# Nanobody variants against a bacterial SinR family protein

Target, a bacterial SinR family protein: MATYLITYDLNRPGQNYNDLFEAIKKIGIWWHCLDSTWIVKSNLTAAQVRDSLTPAIDNNDSLLVVVLSGVGAWTGLDDDCSSWLKNNL

Starting nanobody, numbered sequentially rather than by an antibody scheme: QVQLQESGGGLVQPGGSLRLSCAASGFRFRGSLMSWVRQAPGEGREWVSSIYIGFGFTYYADSVKGRFTIARDNVKNTLYLLMDSLKSDDTAVYYCAKEPPGGTASSRLAYWGQGTQVTVSS

Here is the predicted structure of the unmutated complex.
Amino acid sequence: MATYLITYDLNRPGQNYNDLFEAIKKIGIWWHCLDSTWIVKSNLTAAQVRDSLTPAIDNNDSLLVVVLSGVGAWTGLDDDCSSWLKNNL
Amino acid sequence: QVQLQESGGGLVQPGGSLRLSCAASGFRFRGSLMSWVRQAPGEGREWVSSIYIGFGFTYYADSVKGRFTIARDNVKNTLYLLMDSLKSDDTAVYYCAKEPPGGTASSRLAYWGQGTQVTVSS
């Protein structure tokens, strides 16, 4: 099981992205405490994660999926968000 | 601790309007998905509307589209539901709710307010 950061620029004016957000949640265990950034834990490869999300975005949007090493630092997150990172990153 | 307190409910005639408020504290408001959910007497909970607070993306149940507007104030950490063209079947207790910071594919809303009563009758 790998831990991925998912981040995006969403550029469809007047659109909402519920299908994208629901697709991210279906990948596995998820964390979402930043506007454009999720963390997910999954047995999928990074390419499979990207491919599962591609139907929910279009050619004006950008998406990046990278694996995380488990080392991190943060500020400006509340206690619940921070506890998840301490326990799961 | 996450705290959610609804207000603004009341008695209103059909066709009328109300604005509900949900004061939020104990978490990073801007990073949240927040929702309004209602429960009519003797029925289960029905999702009404959601907003991703940061981006401002909004979603509505078909039963309320065009009549209800969800909004937020990031300075006051307050979620709103503006209800117009109210009908008798909008009568319910209205709850605001917040998604947990993390979950699984089946995870839904984890934190709930006490609710505010909306009654639509002549």

All structures and effects on binding described here were predicted by computation, not measured.

## 1. G103M

Once G103M was in the sequence, predicted affinity was far lower. Gly103, in the binder's CDR3 loop, had hydrogen-bonded backbone to backbone with Trp30 on a target strand. With methionine there, the binder could not be placed reliably on the target. Such a close approach may leave no room for a side chain. The starting design was kept.

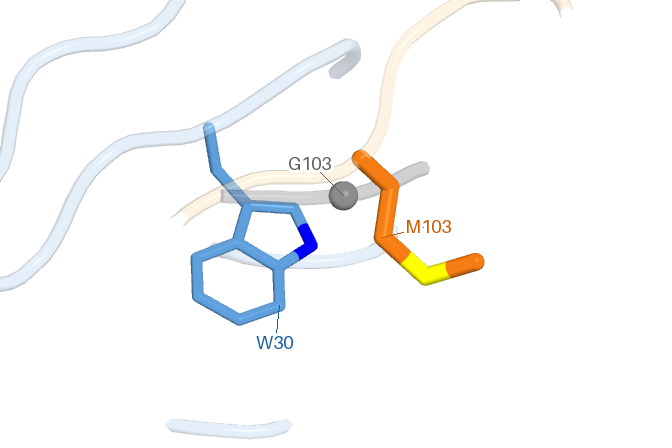
G103M beside target Trp30, with the old side chain in gray, the new one in orange and the target in blue. Each close-up shows one of several predicted models, with close polar atoms joined by dashes; some don't hold up in repeat predictions, and the text doesn't count them.

## 2. F55H + T104S

F55H + T104S left the binder's predicted hold about as tight as that of the starting design. In CDR2, Phe55 had rested against target Tyr8, Asp35 and Ser36. The more polar His55 hydrogen-bonded to target Tyr8 and the Asp35 backbone while contacting Phe21 and Asp35. In CDR3, Ser104 lacked the backbone hydrogen bond that Thr104 had made to target Trp30. Gains and losses may have cancelled, and neither mutation was retained.

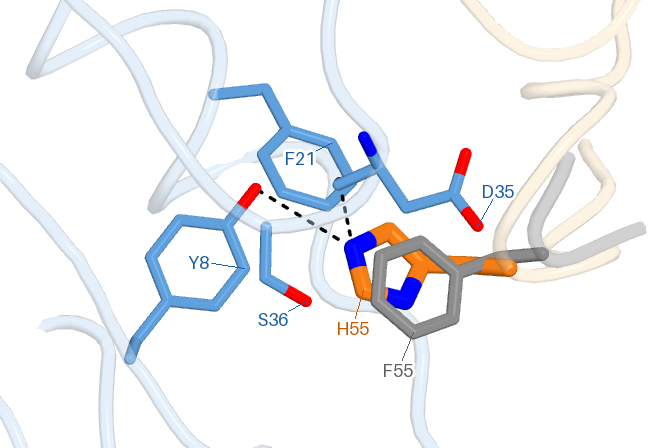
F55H with target Tyr8, Phe21, Asp35 and Ser36.

## 3. Y59T + R108S

When Y59T + R108S was introduced, the modelled complex was hardly different in strength. Thr59 in CDR2 preserved the tyrosine's contact with target Asn18. In CDR3, Arg108 had only grazed target Glu22, and Ser108 only grazed target Trp30, so there was apparently little to lose, although binder Phe55 left target Ser36. The starting design remained the best so far.

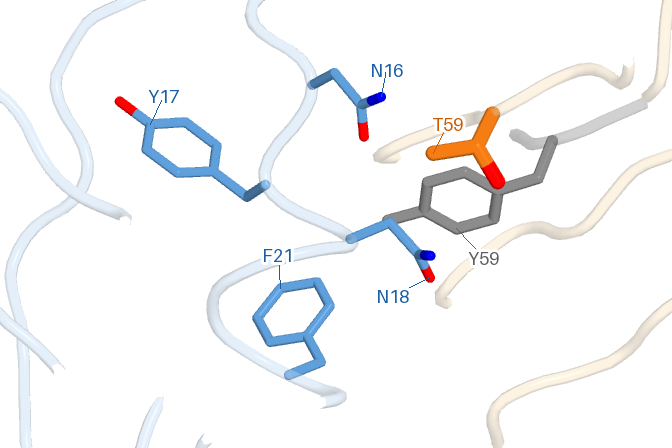
Y59T with target Asn16, Tyr17, Asn18 and Phe21.

## 4. G102Y

With G102Y, the binder was predicted to bind more tightly. Gly102 in CDR3 had scarcely reached the target, whereas Tyr102 lay against target Trp31, Asp80 and Trp84. Its aromatic ring probably covered tryptophan surface that glycine had left open.

Elsewhere, binder Arg28 gained a salt bridge to target Asp35, and binder Tyr59 a hydrogen bond to target Asn16. Binder Phe55 traded target Ser36 for Phe21, and binder Tyr52 lost its packing with target His32. This variant became the best design so far.

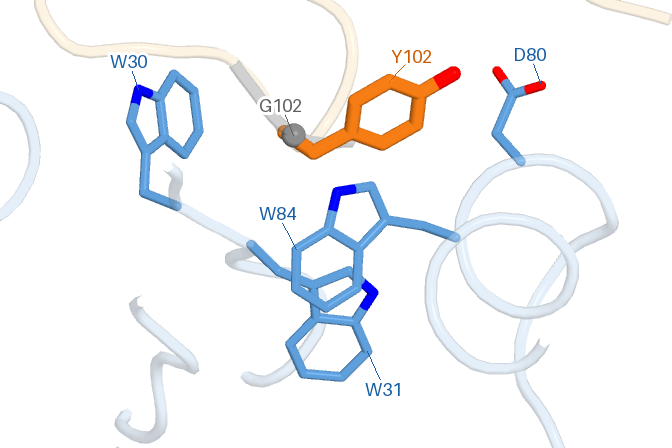
G102Y with target Trp30, Trp31, Asp80 and Trp84.

## 5. G103Y + R108E

G103Y + R108E sent predicted binding sharply downward. Binder Gly103 had paired with the backbone of target Trp30, and binder Arg108 by now formed a salt bridge with target Glu22 and lay against Lys25 and Trp30. The variant had no dependable binding arrangement and was discarded. Glutamate might repel target Glu22, but the G103M result suggested that replacing the glycine could be enough.

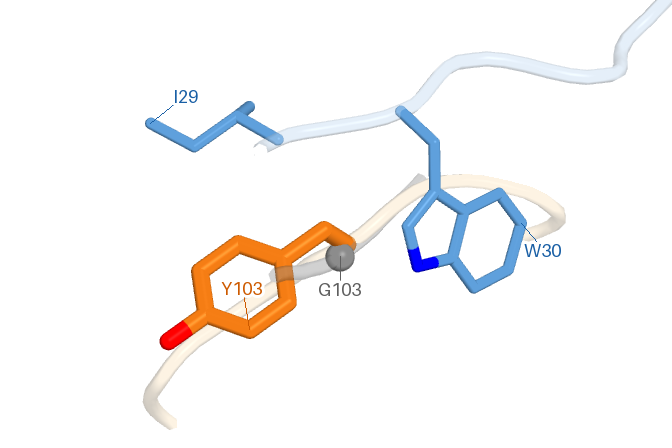
G103Y with target Ile29 and Trp30.

## 6. F57L + P101L

The computed effect of F57L + P101L on binding was unfavorable. Phe57 in CDR2 had packed with the target's aromatic Tyr17 and Phe21, while Leu57 merely brushed target Asp35. In CDR3, Leu101 kept the proline's backbone hydrogen bond with target His32 but no longer reached Asp80. Binder Arg28 lost its bonds to target Cys33 and Asp35, and binder Tyr52 its hydrogen bond to target Lys25. Poorer aromatic packing or a less rigid loop could have been responsible, and both mutations were dropped.

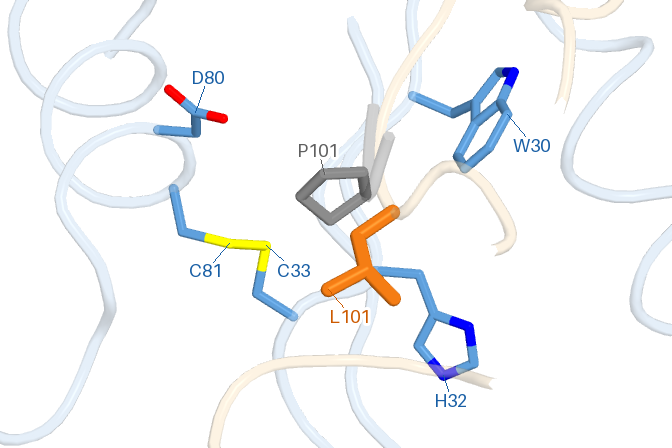
P101L with target Trp30, His32, Cys33, Asp80 and Cys81.

## 7. G103E

With G103E in the sequence, expected affinity was much lower. The backbone pairing of binder Gly103 with target Trp30 gave way to a complex too uncertain to interpret. A charged side chain thus fared like hydrophobic methionine, suggesting a problem of space or backbone shape. Glycine stayed.

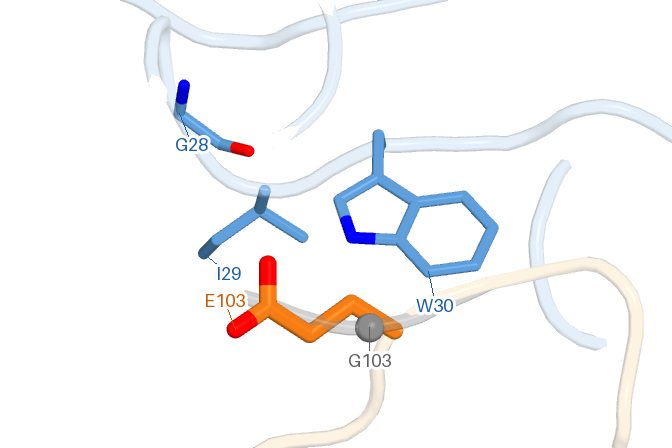
G103E with target Gly28, Ile29 and Trp30.

## 8. Y102S + R108G

Y102S + R108G was predicted to give a looser binder than the best design so far. Binder Ser102 still touched target Trp31 and Trp84 but missed Asp80, and binder Gly108 gave up the salt bridge to target Glu22 along with the arginine's packing. The contacts that binder Arg28, Phe55 and Tyr59 had gained with G102Y also disappeared. Shortening either side chain plausibly contributed, and the variant was set aside.

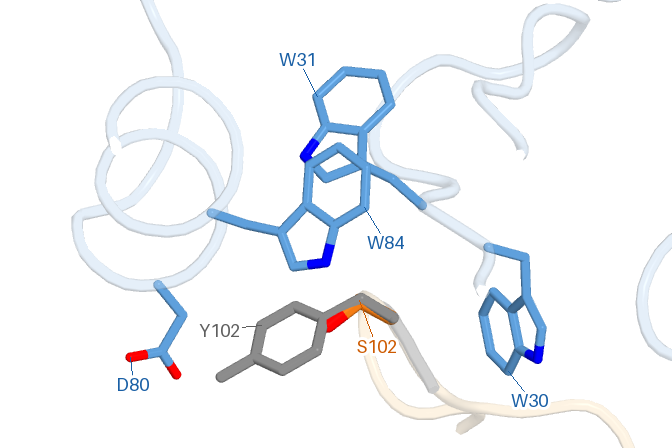
Y102S with target Trp30, Trp31, Asp80 and Trp84.

## 9. F57K + R108D

When F57K + R108D was introduced, the modelled complex was weaker. Binder Lys57 only skimmed target Tyr17 and Ser36, where phenylalanine had fitted against Tyr17 and Phe21. Binder Asp108 made no lasting contact and, being acidic, could not replace the salt bridge to target Glu22. The whole binder also shifted, and its Arg28 lost bonds to target Cys33, Asp35 and Asp78. Either mutation might have caused the movement, and neither was kept.

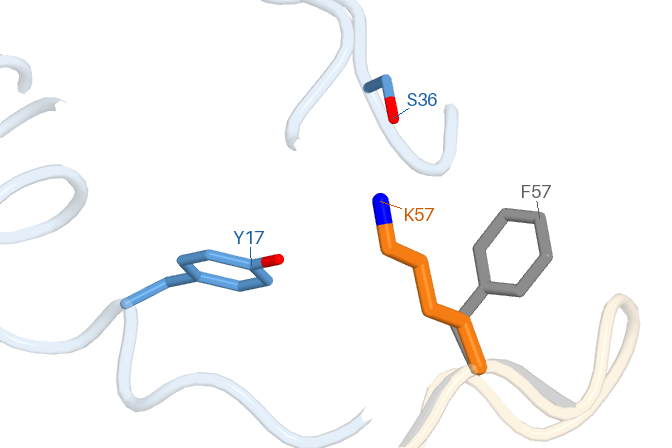
F57K with target Tyr17 and Ser36, the previous binder superimposed on the new pose.

## 10. F27K + A105W

The F27K + A105W variant was expected to bind about as before. Lys27 in CDR1 settled against target Asp78, which phenylalanine had hardly touched. Trp105 in CDR3 kept the alanine's contact with target Lys26 but lost its backbone hydrogen bond with Gly28. Binder Arg28 again lost bonds to target Cys33, Asp35 and Asp78. New packing may have offset these losses, and the G102Y design remained the best so far.

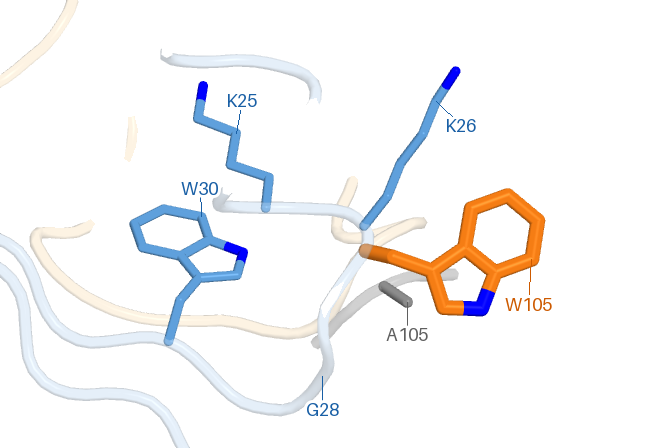
A105W with target Lys25, Lys26, Gly28 and Trp30.

## 11. G103I

G103I moved predicted binding steeply downward. Where binder Gly103 had bonded to the backbone of target Trp30, isoleucine yielded no trustworthy complex, and it was rejected. Every replacement tried here had behaved alike, consistent with a need for glycine's small size or unusual backbone freedom.

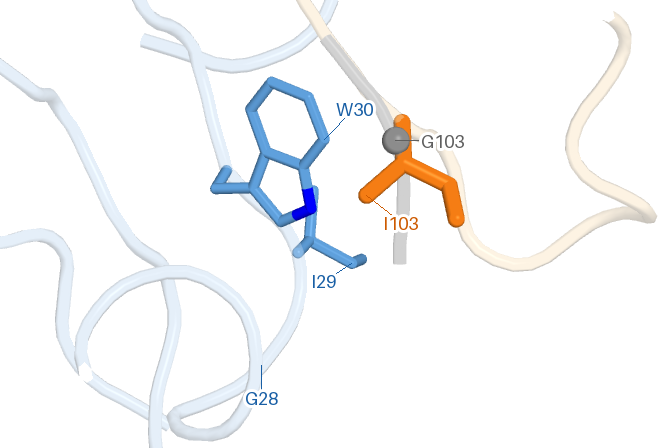
G103I with target Gly28, Ile29 and Trp30.

## 12. Y59D + P100Y

The computed effect of Y59D + P100Y on binding was strongly favorable. Binder Asp59 lost the tyrosine's hydrogen bond to target Asn16 and retained only a glancing contact with Asn18, although the backbone of binder Thr58 gained a hydrogen bond to that residue. Tyr100 in CDR3, like the proline before it, scarcely met target Trp30. These contacts did not explain so large a gain, though removing proline may have relaxed the loop. Both mutations were carried forward.

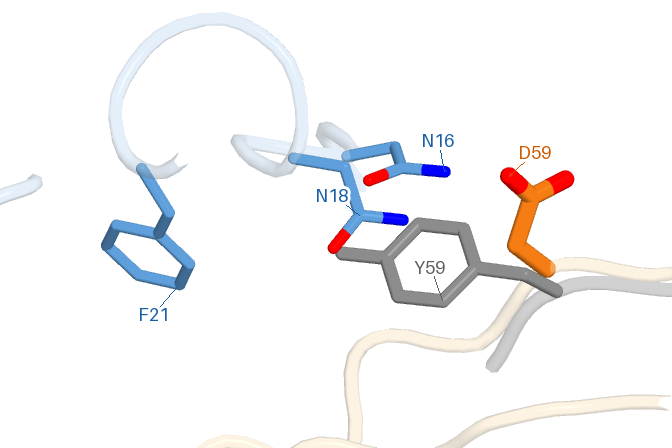
Y59D with target Asn16, Asn18 and Phe21.

## 13. G31P + D59Y

Once G31P + D59Y was in place, predicted affinity was higher. Gly31 in CDR1 had made little contact, whereas Pro31 nestled against Cys33 and Leu34 in a target loop. The restored binder Tyr59 contacted target Asn16 and Asn18 and hydrogen-bonded to the Asn16 backbone, while the bond from binder Thr58 disappeared. Proline may have added nonpolar surface and stiffened CDR1, but its share could not be separated from the tyrosine's. This became the best design so far.

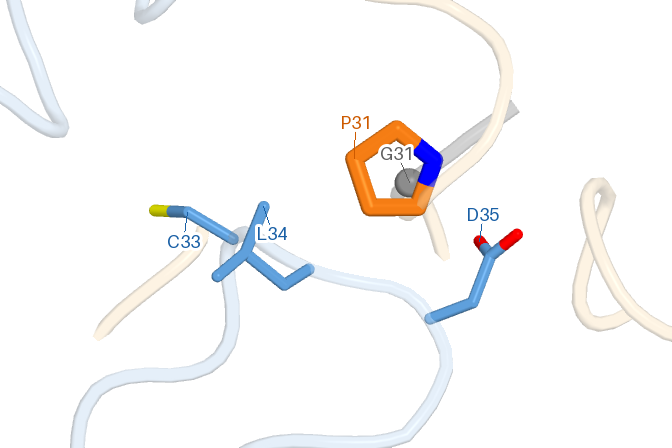
G31P with target Cys33, Leu34 and Asp35.

## 14. P31V + A105H

P31V + A105H was predicted to make a far looser binder. Binder Val31 still met target Cys33 and Leu34 and also reached Asp35, while binder His105 added hydrogen bonds to the backbone of target Lys25 and Lys26. These local contacts did not account for the decline. However, binder Tyr59 and Thr104 lost their hydrogen bonds to target Asn16 and Trp30, respectively, hinting at a wider disturbance of the fit. Neither mutation was retained.

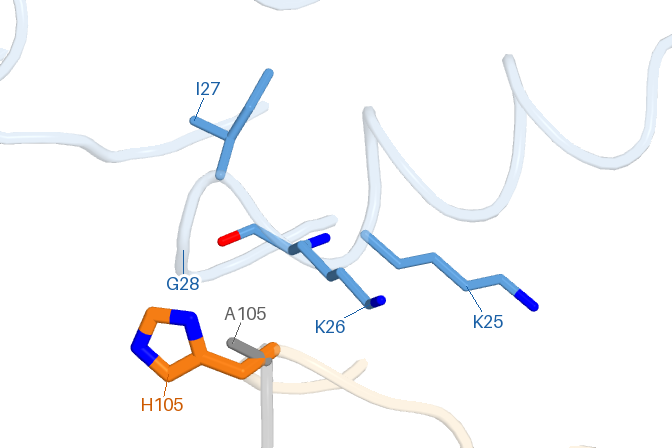
A105H with target Lys25, Lys26, Ile27 and Gly28.

## 15. G54A

With G54A, the binder was expected to hold the target more tightly. Gly54 in CDR2 had only brushed target Asp35, and Ala54 packed against it with no other contact changing. The added methyl group probably filled a small gap and may have steadied the loop. The mutation was carried forward.

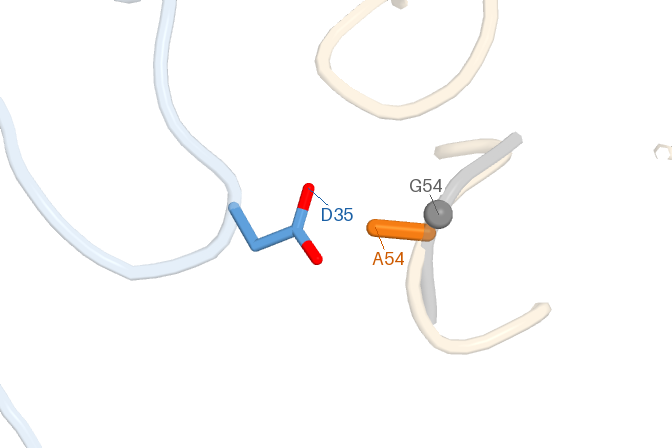
G54A with target Asp35.

## 16. R28K + P31A

R28K + P31A shifted predicted binding downward. In CDR1, Lys28 preserved the hydrogen bonds that arginine now made with target Gly76 and Asp78 but lost the packing against Leu77. Binder Ala31 reached target Cys33 but no longer Leu34. Although binder Tyr102 regained contact with target Trp31, losing the nonpolar leucine contacts probably mattered more. The variant was not kept.

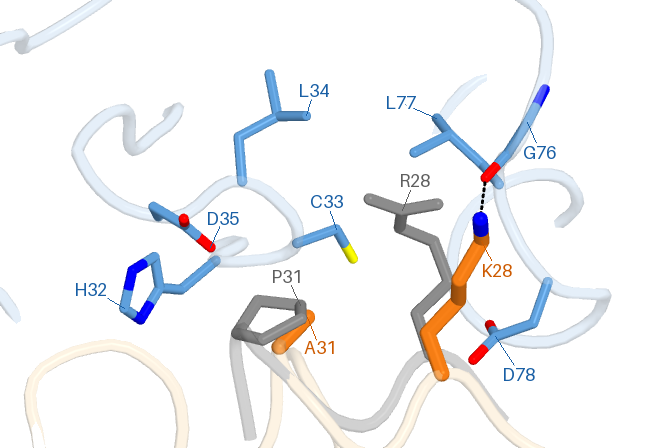
R28K + P31A with target His32, Cys33, Leu34, Asp35, Gly76, Leu77 and Asp78.

## 17. Y100P + Y102S

The computed effect of Y100P + Y102S on binding was strongly unfavorable. Binder Ser102 touched target Trp31 and Trp84 but lost Asp80, as did binder Pro101, and binder Arg108 came away from target Trp30. Binder position 100 made little contact with either side chain. The decline exceeded that of variant 8, which also contained Y102S, so proline may have hindered the loop, although the different backgrounds left this uncertain. Both tyrosines stayed.

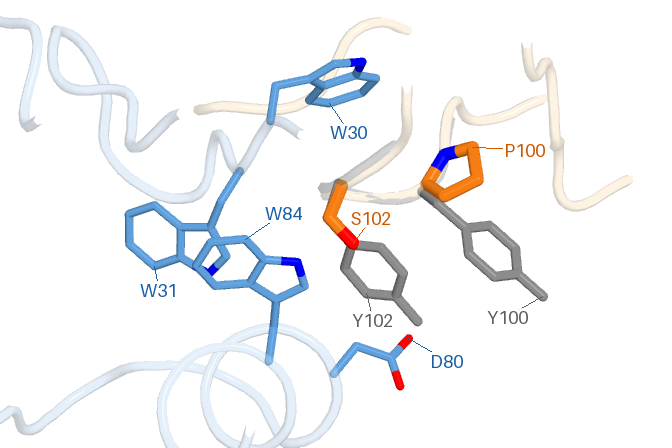
Y100P + Y102S with target Trp30, Trp31, Asp80 and Trp84.

## The final design and the target's preferences

The best design overall was variant 15, which differed from the start by G31P + G54A + P100Y + G102Y. Its interface was modelled with confidence, and its predicted binding was far better than that of the starting design.

Final sequence: QVQLQESGGGLVQPGGSLRLSCAASGFRFRPSLMSWVRQAPGEGREWVSSIYIAFGFTYYADSVKGRFTIARDNVKNTLYLLMDSLKSDDTAVYYCAKEYPYGTASSRLAYWGQGTQVTVSS

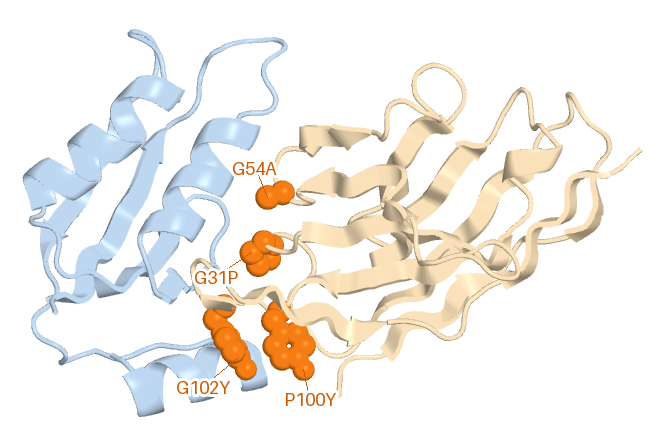
The whole final complex, with the target in pale blue, the binder in pale orange and the side chains that differ from the start as orange spheres.

The predictions favored a CDR3 whose backbone hydrogen-bonded along target His32, Trp30 and Gly28, through binder Pro101, Gly103, Thr104 and Ala105. Within that loop they favored glycine at 103, tyrosine at 102 against target Asp80 and Trp84 and, less certainly, tyrosine over proline at 100. Binder Glu99 and Arg108 supplied charges complementary to target Lys25 and Glu22, respectively.

In CDR2, the predictions favored a small alanine at 54 against target Asp35 and an aromatic ring at 57 against target Tyr17 and Phe21, while binder positions 55 and 59 appeared more tolerant. In CDR1, they favored Arg28 and Pro31, which reached target Leu77 and Leu34, with binder Arg30 forming a salt bridge to target Asp35.

Only the preferences at binder positions 54, 102 and 103 rested on single mutations. The predictions argued most clearly against replacing Gly103, and more tentatively against losing the ring at 57, replacing Pro31, shrinking Tyr102 or reversing the charge at 108.